The surface this nanobody covers is a largely hydrophobic patch on a response regulator from Leptospiraceae. Helices rich in aromatic side chains form most of it, bordered by loops, a short stretch of strand and some positive charge. The structures and outcomes here are computed, not measured: each verdict on binding comes from assessing the interface of a predicted complex.

Target sequence: MKKVLIVDDNDRYANNLKSYFDQKKISSDRAYDAKQGLEYFSKNNDYDMIVSDVTMETQTSGLWMMRKIYKSGYKGLMVIASTGFDVWGVMPFSSYFLTWFCGLHWMIPKVPLKQGMVEWVPTILSKGKSNPF

Starting nanobody: QVQLQESGGGLVQAGGSLRLSCAASGNSFNADNYGWYRQAPGKERELVAGIASDGDLNYADSVKGRFTISRDNAKNTVYLQMNSLKPEDTAVYYCAVFNLANTDISSGGFYWGQGTQVTVSS

Computed backbone of the complex, before any changes:
């Protein structure tokens, strides 16, 4: 894995992700919203992974950005960072939808991420794996 | 708050057909994404078919060519046409909605109906 696009309007989460990828010697670009994320993607379609927040300029703009990228034929790893992963009984059903809607491979809980800890939660597309590496 | 009511289930012989309906009430129908899930006894609930608000469709491999999902926005209703039914299609069928207007994907915006039983006899 050589290059990641990070899409998040919050500096703390984005900087923690960048530090995590820097420690693995993975290059990263940062977009601050979905519009900028699409601009980076259209100019640099060699990203191995895209990590996006759901809520940026709108409550769901991250999801619609990822769906547009997914429908364009992107074959890299799609990742959501979210604060809502505390409800384990609901996650399997959301995982089915998100894998269909935007090709989601991984989820990153934002509560640990706020403290600099990246935890990898797989969807059905990454079943049986503990991390994307 | 979205409410879903399924109907159209029942007992049918193998090779037969059923049409399930899911009437949606509440806010934001036009922006919603819908799916049909099923749960056989002792198994986990699985996605059968999905229809996105942009019209995109998805089907489980086990039902491709036999099942068709559709929607009627004027009636706020989603349908599942089930043809060439097999005994292994026997399950409780659930309509589900994923409402993209909610801010928290993993704790909200995903609602279920009560389910309708489909039983396929050999």
């Amino acid at each position: 894995m050589k290059k990641v696009l990070i899409v998040d309007d919050n500096d703390r989460y984005a900087n923690n992700l960048k530090s995590y990828f820097d420690q693995k010697k993975i290059s990263s670009d940062r977009a601050y919203d979905a519009k900028q994320g699409l601009e980076y993607f259209s100019k640099n379609n060699d990203y191995d992974m895209i990590v996006s927040d759901v809520t940026m300029e709108t409550q769901t703009s991250g999801l619609w950005m990822m769906r547009k990228i997914y429908k364009s034929g992107y074959k890299g790893l799609m990742v959501i960072a979210s604060t809502g992963f505390d409800v384990w009984g609901v996650m399997p059903f959301s995982s089915y939808f998100l894998t269909w809607f935007c090709g989601l491979h991984w989820m990153i809980p934002k509560v640990p991420l706020k403290q600099g800890m990246v935890e990898w939660v797989p969807t059905i597309l990454s079943k049986g794996k503990s991390n994307p590496f | 708050q979205v409410q879903l009511q399924e109907s159209g289930g029942g007992l049918v012989q193998a090779g037969g057909s059923l049409r399930l309906s899911c009437a949606a009430s509440g806010n934001s129908f036009n922006a919603d994404n819908y799916g049909w899930y099923r749960q056989a006894p002792g198994k986990e609930r699985e996605l059968v078919a999905g229809i996105a608000s942009d019209g995109d469709l998805n089907y489980a491999d086990s039902v491709k060519g036999r099942f068709t999902i559709s929607r009627d926005n004027a009636k706020n209703t989603v349908y599942l046409q089930m043809n060439s039914l097999k005994p292994e299609d026997t399950a409780v069928y659930y309509c589900a909605v994923f409402n993209l207007a909610n801010t928290d994907i993993s704790s909200g915006g995903f609602y279920w109906g009560q389910g309708t039983q489909v039983t396929v006899s050999s």

Numbering runs sequentially along each chain and follows no antibody scheme. At the start, the binder's CDR2 meets target Arg67 and Trp100, its framework lies against target Phe93 and Tyr96, and CDR3 spreads across the middle of the patch. Mutations always belong to the binder, and each variant is built on and compared with the incumbent, the best design so far.

## Variant 1: A52R/D54G/L100K/D104F

In CDR2, Ala52 touches target Trp100 and Asp54 forms a salt bridge with target Arg67. In CDR3, Leu100 sits against target Trp64, Phe97 and Phe101, while Asp104 grazes target Ser82 and Gly84. The variant comes out behind in the prediction, with no reliable placement on the target. Removing a salt bridge and putting charges against aromatic rings are both plausible costs.

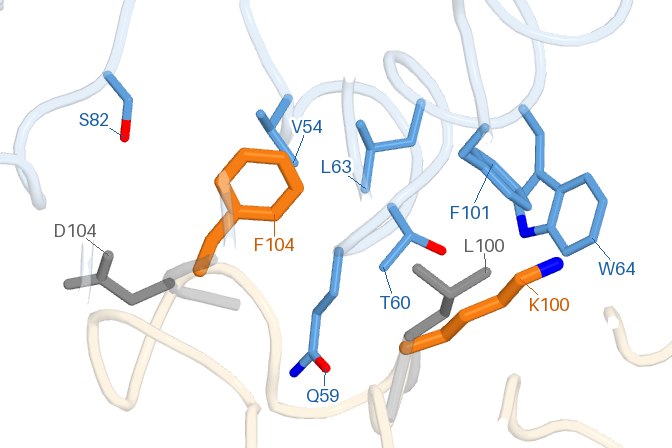
D104F and L100K, laid onto the earlier design's pose near target Trp64, Ser82 and Phe101, with old side chains gray, new ones orange and target residues blue. In every panel, a dashed line is a polar contact in that particular model; the text follows the consensus of the predictions, so the two can differ.

## Variant 2: F98W/T103V/S106P

Within CDR3, Phe98 contacts target Phe97, Thr103 contacts target Gln59, and Ser106 skims the target around Gly84 and Val87. Computed binding goes up, making this the incumbent. Trp98 reaches target Phe85, Phe97 and Leu98, Val103 meets target Val54 and Leu63, and Pro106 stays peripheral. Extra nonpolar contact probably helps, even though binder Ile105 loses target Val54.

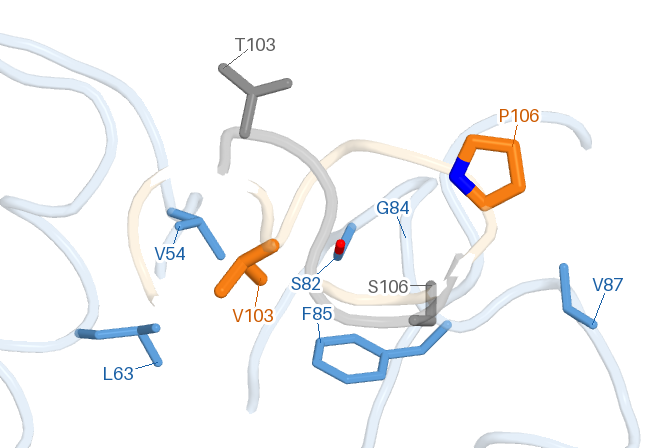
T103V and S106P near target Val54, Leu63 and Val87, with the old binder laid onto the new pose.

## Variant 3: N58Y/I105L

Asn58 in CDR2 rests on target Trp100, and Ile105 now only brushes target Gly84. This pair comes out ahead in the prediction and is kept. Tyr58 still meets Trp100, perhaps offering its ring a broader partner, and binder Asp56 gains a hydrogen bond to that same tryptophan. Leu105 remains marginal.

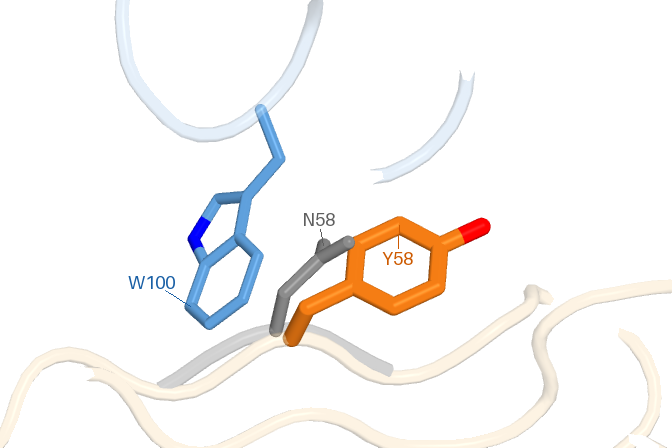
N58Y beside target Trp100.

## Variant 4: N33L/W98L

Asn33 in CDR1 touches target Phe97; Trp98 touches target Phe85, Phe97, Leu98 and Phe101. Computed binding rises, and both mutations carry forward. Leu33 spans target Phe97, Trp100 and Phe101, while the smaller Leu98 retains target Phe97 and Leu98. The framework gains contacts too, including a salt bridge from Glu44 to target Lys127. Replacing an amide with a hydrocarbon plausibly suits this aromatic cluster.

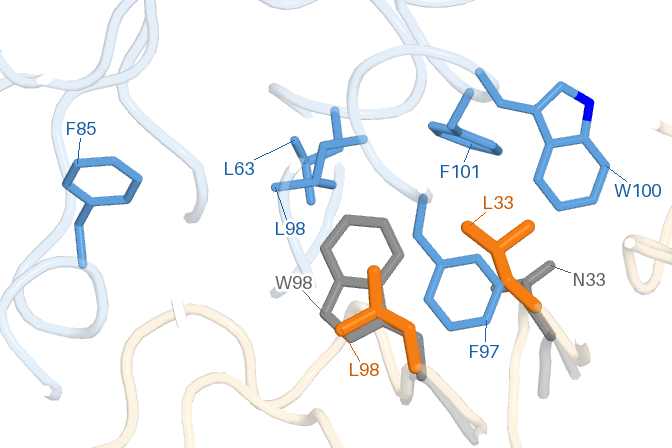
W98L and N33L among target Phe97, Leu98, Trp100 and Phe101.

## Variant 5: N102Q/V103R

Asn102 has no consistent partner. Val103 lies against target Leu63, with its backbone hydrogen-bonded to target Ser82. The prediction puts the variant behind. Gln102 is also unengaged, while Arg103 leaves Leu63 for target Val54, Gly84 and Phe85 and adds hydrogen bonds, including one to target Thr55. Binder Leu100 loses target Trp64, so the new bonds may come at the expense of existing packing.

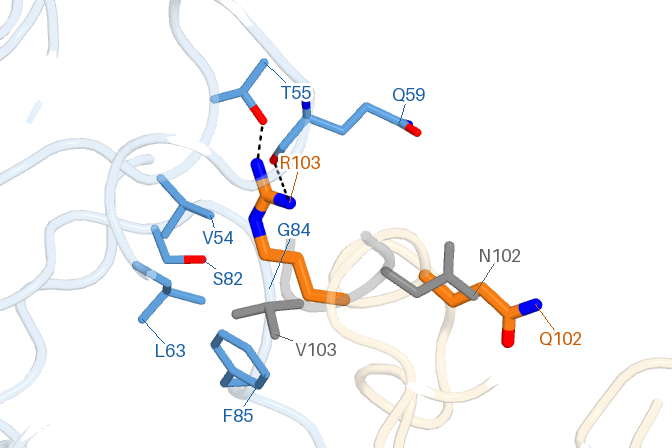
V103R and N102Q near target Thr55, Leu63 and Phe85.

## Variant 6: L33V/D104E

Leu33 covers target Phe97, Trp100 and Phe101. Asp104 touches target Val54 and hydrogen-bonds to target Thr55, Ser82 and Thr83, despite the like charge of target Asp53 nearby. Computed binding goes down. Val33 keeps the same partners, but Glu104 loses Val54 and Thr55, and framework Tyr37 loses target Tyr96 and Phe97. Even conservative changes in length may disturb the fit.

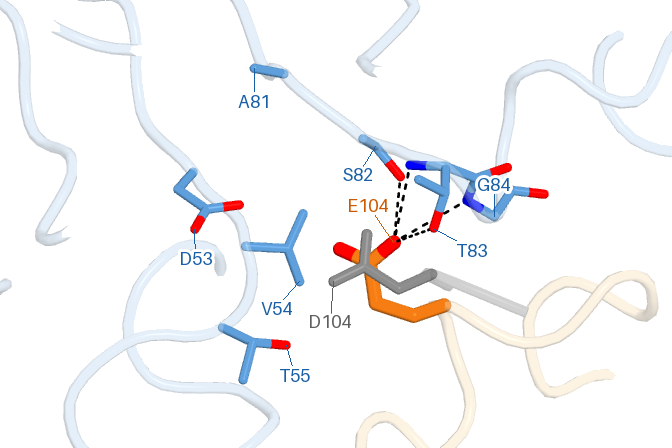
D104E beside target Asp53, Thr55, Ser82 and Thr83.

## Variant 7: L33Y/I51P

Leu33 is in the same aromatic cluster, and Ile51 in CDR2 barely reaches target Trp100. The variant falls far behind in the prediction, and no trustworthy complex emerges. Tyrosine may be too bulky here, or proline, which lacks a backbone NH, may disrupt the strand leading into CDR2.

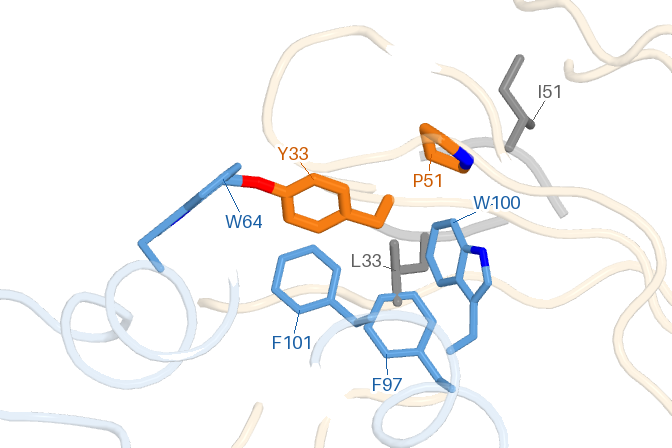
L33Y and I51P near target Phe97, Trp100 and Phe101.

## Variant 8: G50N/D56L/L100I/L105P

Gly50 and Leu105 lightly touch target Trp100 and Gly84, respectively. Asp56 forms salt bridges with target Arg67 and Lys71, and Leu100 nestles against target Leu63, Trp64 and Phe101. Computed binding drops sharply, leaving the placement uncertain. Losing the salt bridges is one suspect, though any of these mutations could contribute.

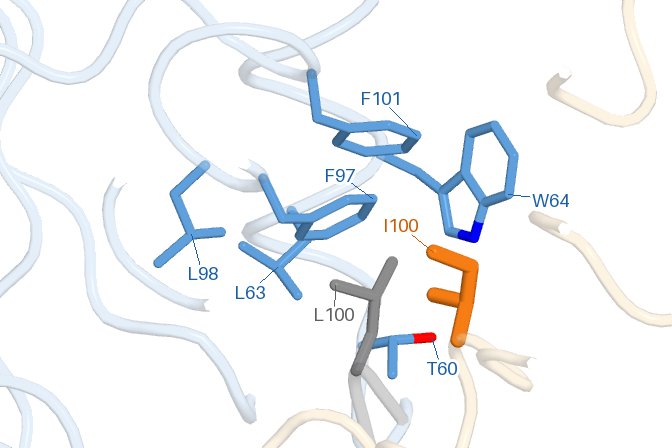
L100I near target Leu63, Trp64 and Phe101.

## Variant 9: D32N/A101S/V103R/G108S

Asp32 and Gly108 lack stable partners, Ala101 skims target Gln59 and Thr60, and Val103 holds target Leu63. The incumbent stays ahead in the prediction. Arg103 now lies against target Thr55, while the other mutated residues gain nothing. Both Arg103 and binder Leu100 are off Leu63, a loss that new backbone hydrogen bonds apparently fail to offset.

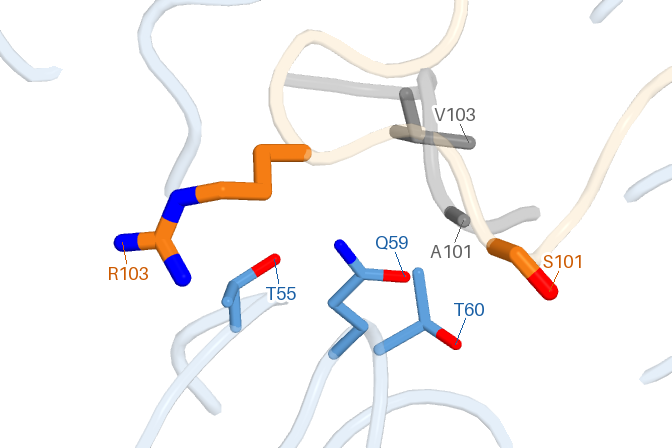
V103R and A101S near target Thr55, Gln59 and Thr60, with the old binder laid onto the new pose.

## Variant 10: V103R/F110L

Val103 contacts target Leu63, and Phe110 in CDR3 lies across target Val90, Phe93, Ser94 and Phe97. Down goes computed binding. Leu110 preserves those partners, but Arg103 again abandons Leu63 and binder Leu100 loses target Trp64. Arginine is the common thread with variants 5 and 9, which suggests it fits poorly, although it is never tested alone.

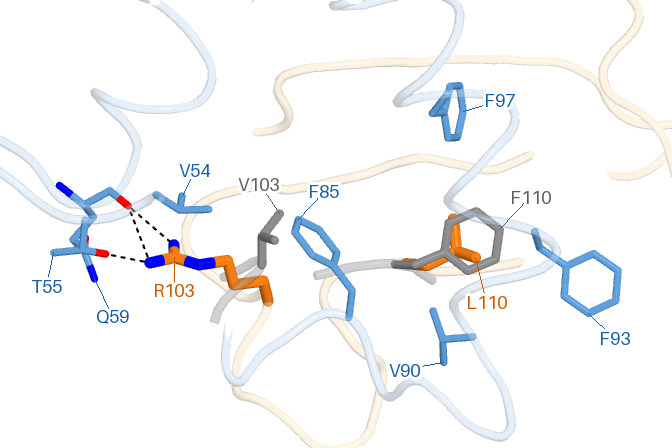
V103R and F110L near target Thr55, Phe85, Phe93 and Phe97.

## Variant 11: L100M/V103W/L105V

Leu100 and Val103 share target Leu63, Leu100 also meets target Trp64 and Phe101, and Leu105 grazes target Gly84. This combination comes out behind in the prediction. Met100 trades Trp64 for target Thr60, Trp103 shifts to target Val54, Ile80 and Ser82, and Val105 makes little contact. Binder Asp104 loses its bond to target Thr55, hinting that bulk at 103 displaces its neighbour.

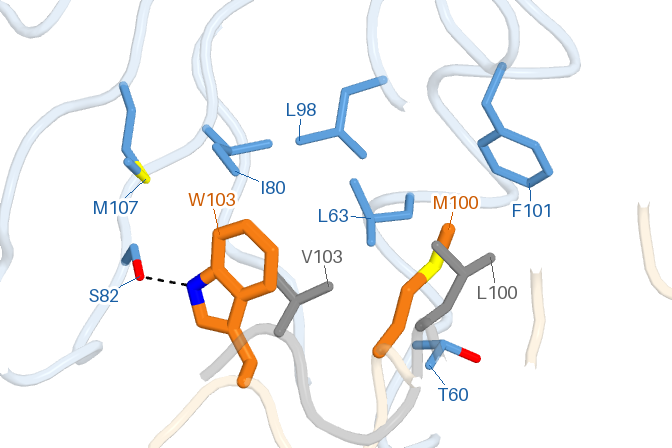
V103W and L100M near target Leu63, Ile80, Ser82 and Phe101.

## Variant 12: D32F/D104S/F110N

Asp32 has no regular contact, Asp104 bonds to target Thr55, Ser82 and Thr83, and Phe110 covers target Val90, Phe93, Ser94 and Phe97. Computed binding falls steeply. Phe32 finds no partner, Ser104 bonds only through its backbone, and Asn110 has just a hydrogen bond to Ser94. Relieving the repulsion from target Asp53 evidently does not make up for the lost packing and bonds.

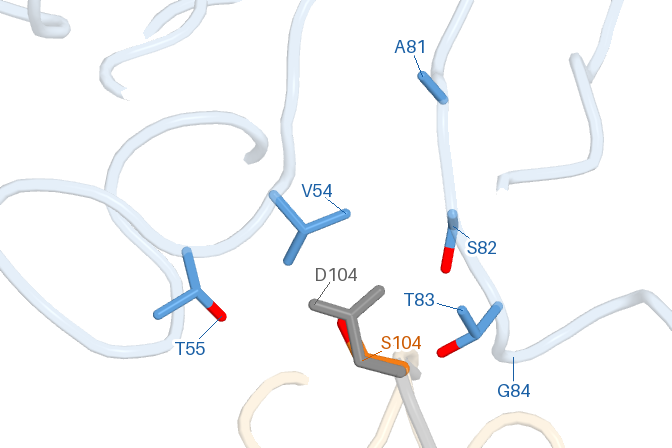
D104S beside target Thr55, Ser82, Thr83 and Gly84.

## Variant 13: G35L/D54Q/P106L

Gly35 in CDR1 is just within reach of target Phe97, Asp54 pairs with target Arg67, and Pro106 brushes target Gly84 and Val87. The prediction leaves this variant far behind, without a dependable binding position. Glutamine cannot preserve the salt bridge, and leucine may crowd the space at 35.

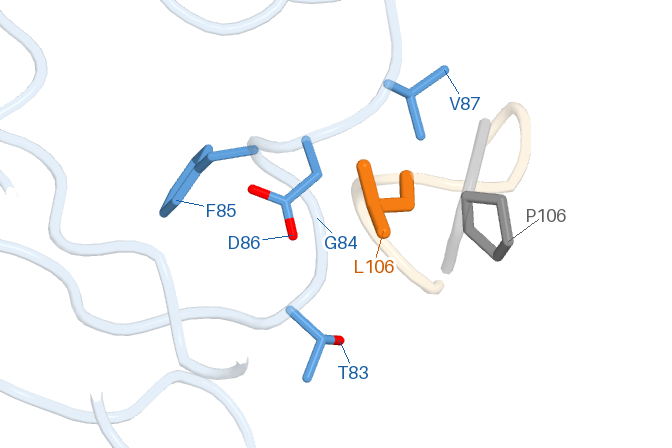
P106L near target Gly84, Phe85 and Val87.

## Variant 14: Y34V/S53P/N102Q/S107P

Tyr34 in CDR1 grazes target Phe97 and Trp100, and Ser107 in CDR3 grazes target Val90. Neither Ser53 in CDR2 nor Asn102 has a lasting partner. Computed binding goes up, and the variant becomes the incumbent. Pro53 meets target Trp64 and Pro107 meets target Val87, while Val34 and Gln102 contribute little direct contact. Binder Ala52 and Pro106 gain target Phe101 and Thr83, respectively. The prolines may both add nonpolar surface and steady their loops.

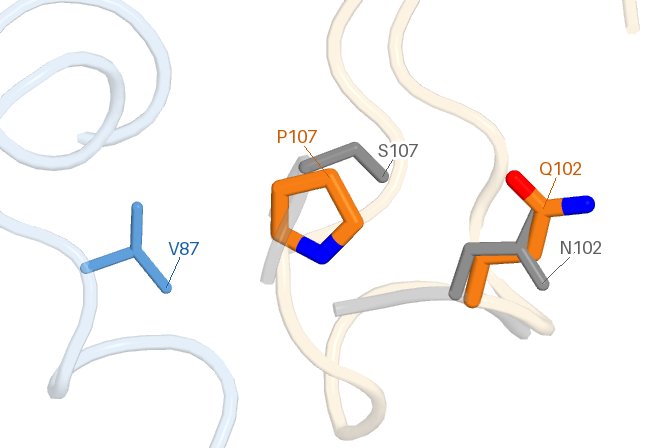
S107P and N102Q, with target Val87.

## Variant 15: L98W/A101L/F110H

Binder Leu98 touches target Phe97 and Leu98, Ala101 touches target Gln59, and Phe110 touches target Phe93, Ser94 and Phe97. The result is a large drop in computed binding. Trp98 adds Phe93, but Leu101 only skims Gln59 and His110 loses Ser94 and Phe97. Contacts with target Leu63 and Trp64 also suffer. Since variant 2 accommodates Trp98, the more polar ring at 110 is a reasonable suspect.

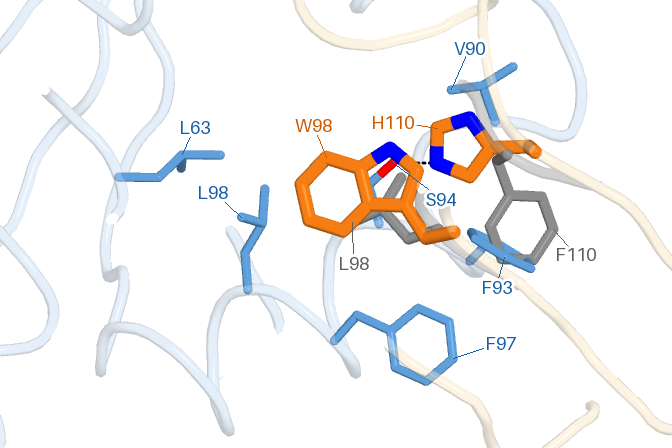
L98W and F110H near target Phe93, Ser94, Phe97 and Leu98.

## Variant 16: I51S/L98S

Ile51 is at the edge of target Trp100, and binder Leu98 lies against target Phe97 and Leu98. The pair comes out behind in the prediction. Ser51 stays marginal, Ser98 keeps only Phe97, and binder Leu100 loses target Trp64. Serine is probably too small and polar at 98, though the mutation at 51 could also loosen the nanobody's core.

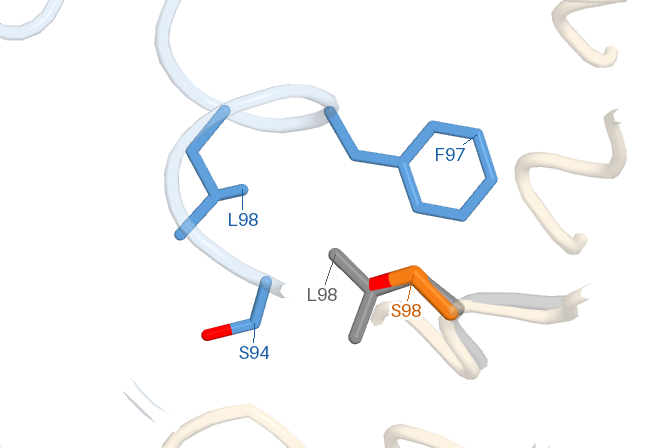
L98S beside target Ser94, Phe97 and Leu98.

## What the predictions favor

The best design is variant 14, far ahead of the start in computed binding and with a confidently modelled interface. It carries N33L/Y34V/S53P/N58Y/F98L/N102Q/T103V/I105L/S106P/S107P.

Final nanobody: QVQLQESGGGLVQAGGSLRLSCAASGNSFNADLVGWYRQAPGKERELVAGIAPDGDLYYADSVKGRFTISRDNAKNTVYLQMNSLKPEDTAVYYCAVLNLAQVDLPPGGFYWGQGTQVTVSS

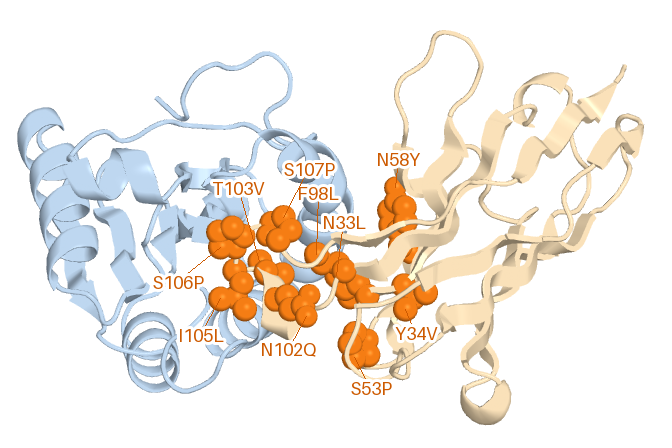
The final complex, with the target pale blue, the binder pale orange and side chains that differ from the start as orange spheres.

Because mutations always come in groups, preferences at single positions are inferences. The predictions favor nonpolar cover for the target's helices: leucines at binder positions 33, 98 and 100 against target Trp64, Phe97 and Phe101, a compact Val103 on target Leu63, and Tyr58 on target Trp100. Binder Phe110 and framework Tyr37, Leu47 and Trp112 cover the target stretch from Phe93 to Phe97.

At the rim, they favor binder Asp54 and Asp56 opposite target Arg67 and Lys71, Asp104 bonding to target Thr55, Ser82 and Thr83, and prolines at binder positions 53, 106 and 107. They argue against removing those aspartates, placing polar or charged side chains at 98, 100 or 110, and putting arginine or tryptophan at 103, where new contacts come at the cost of the existing fit.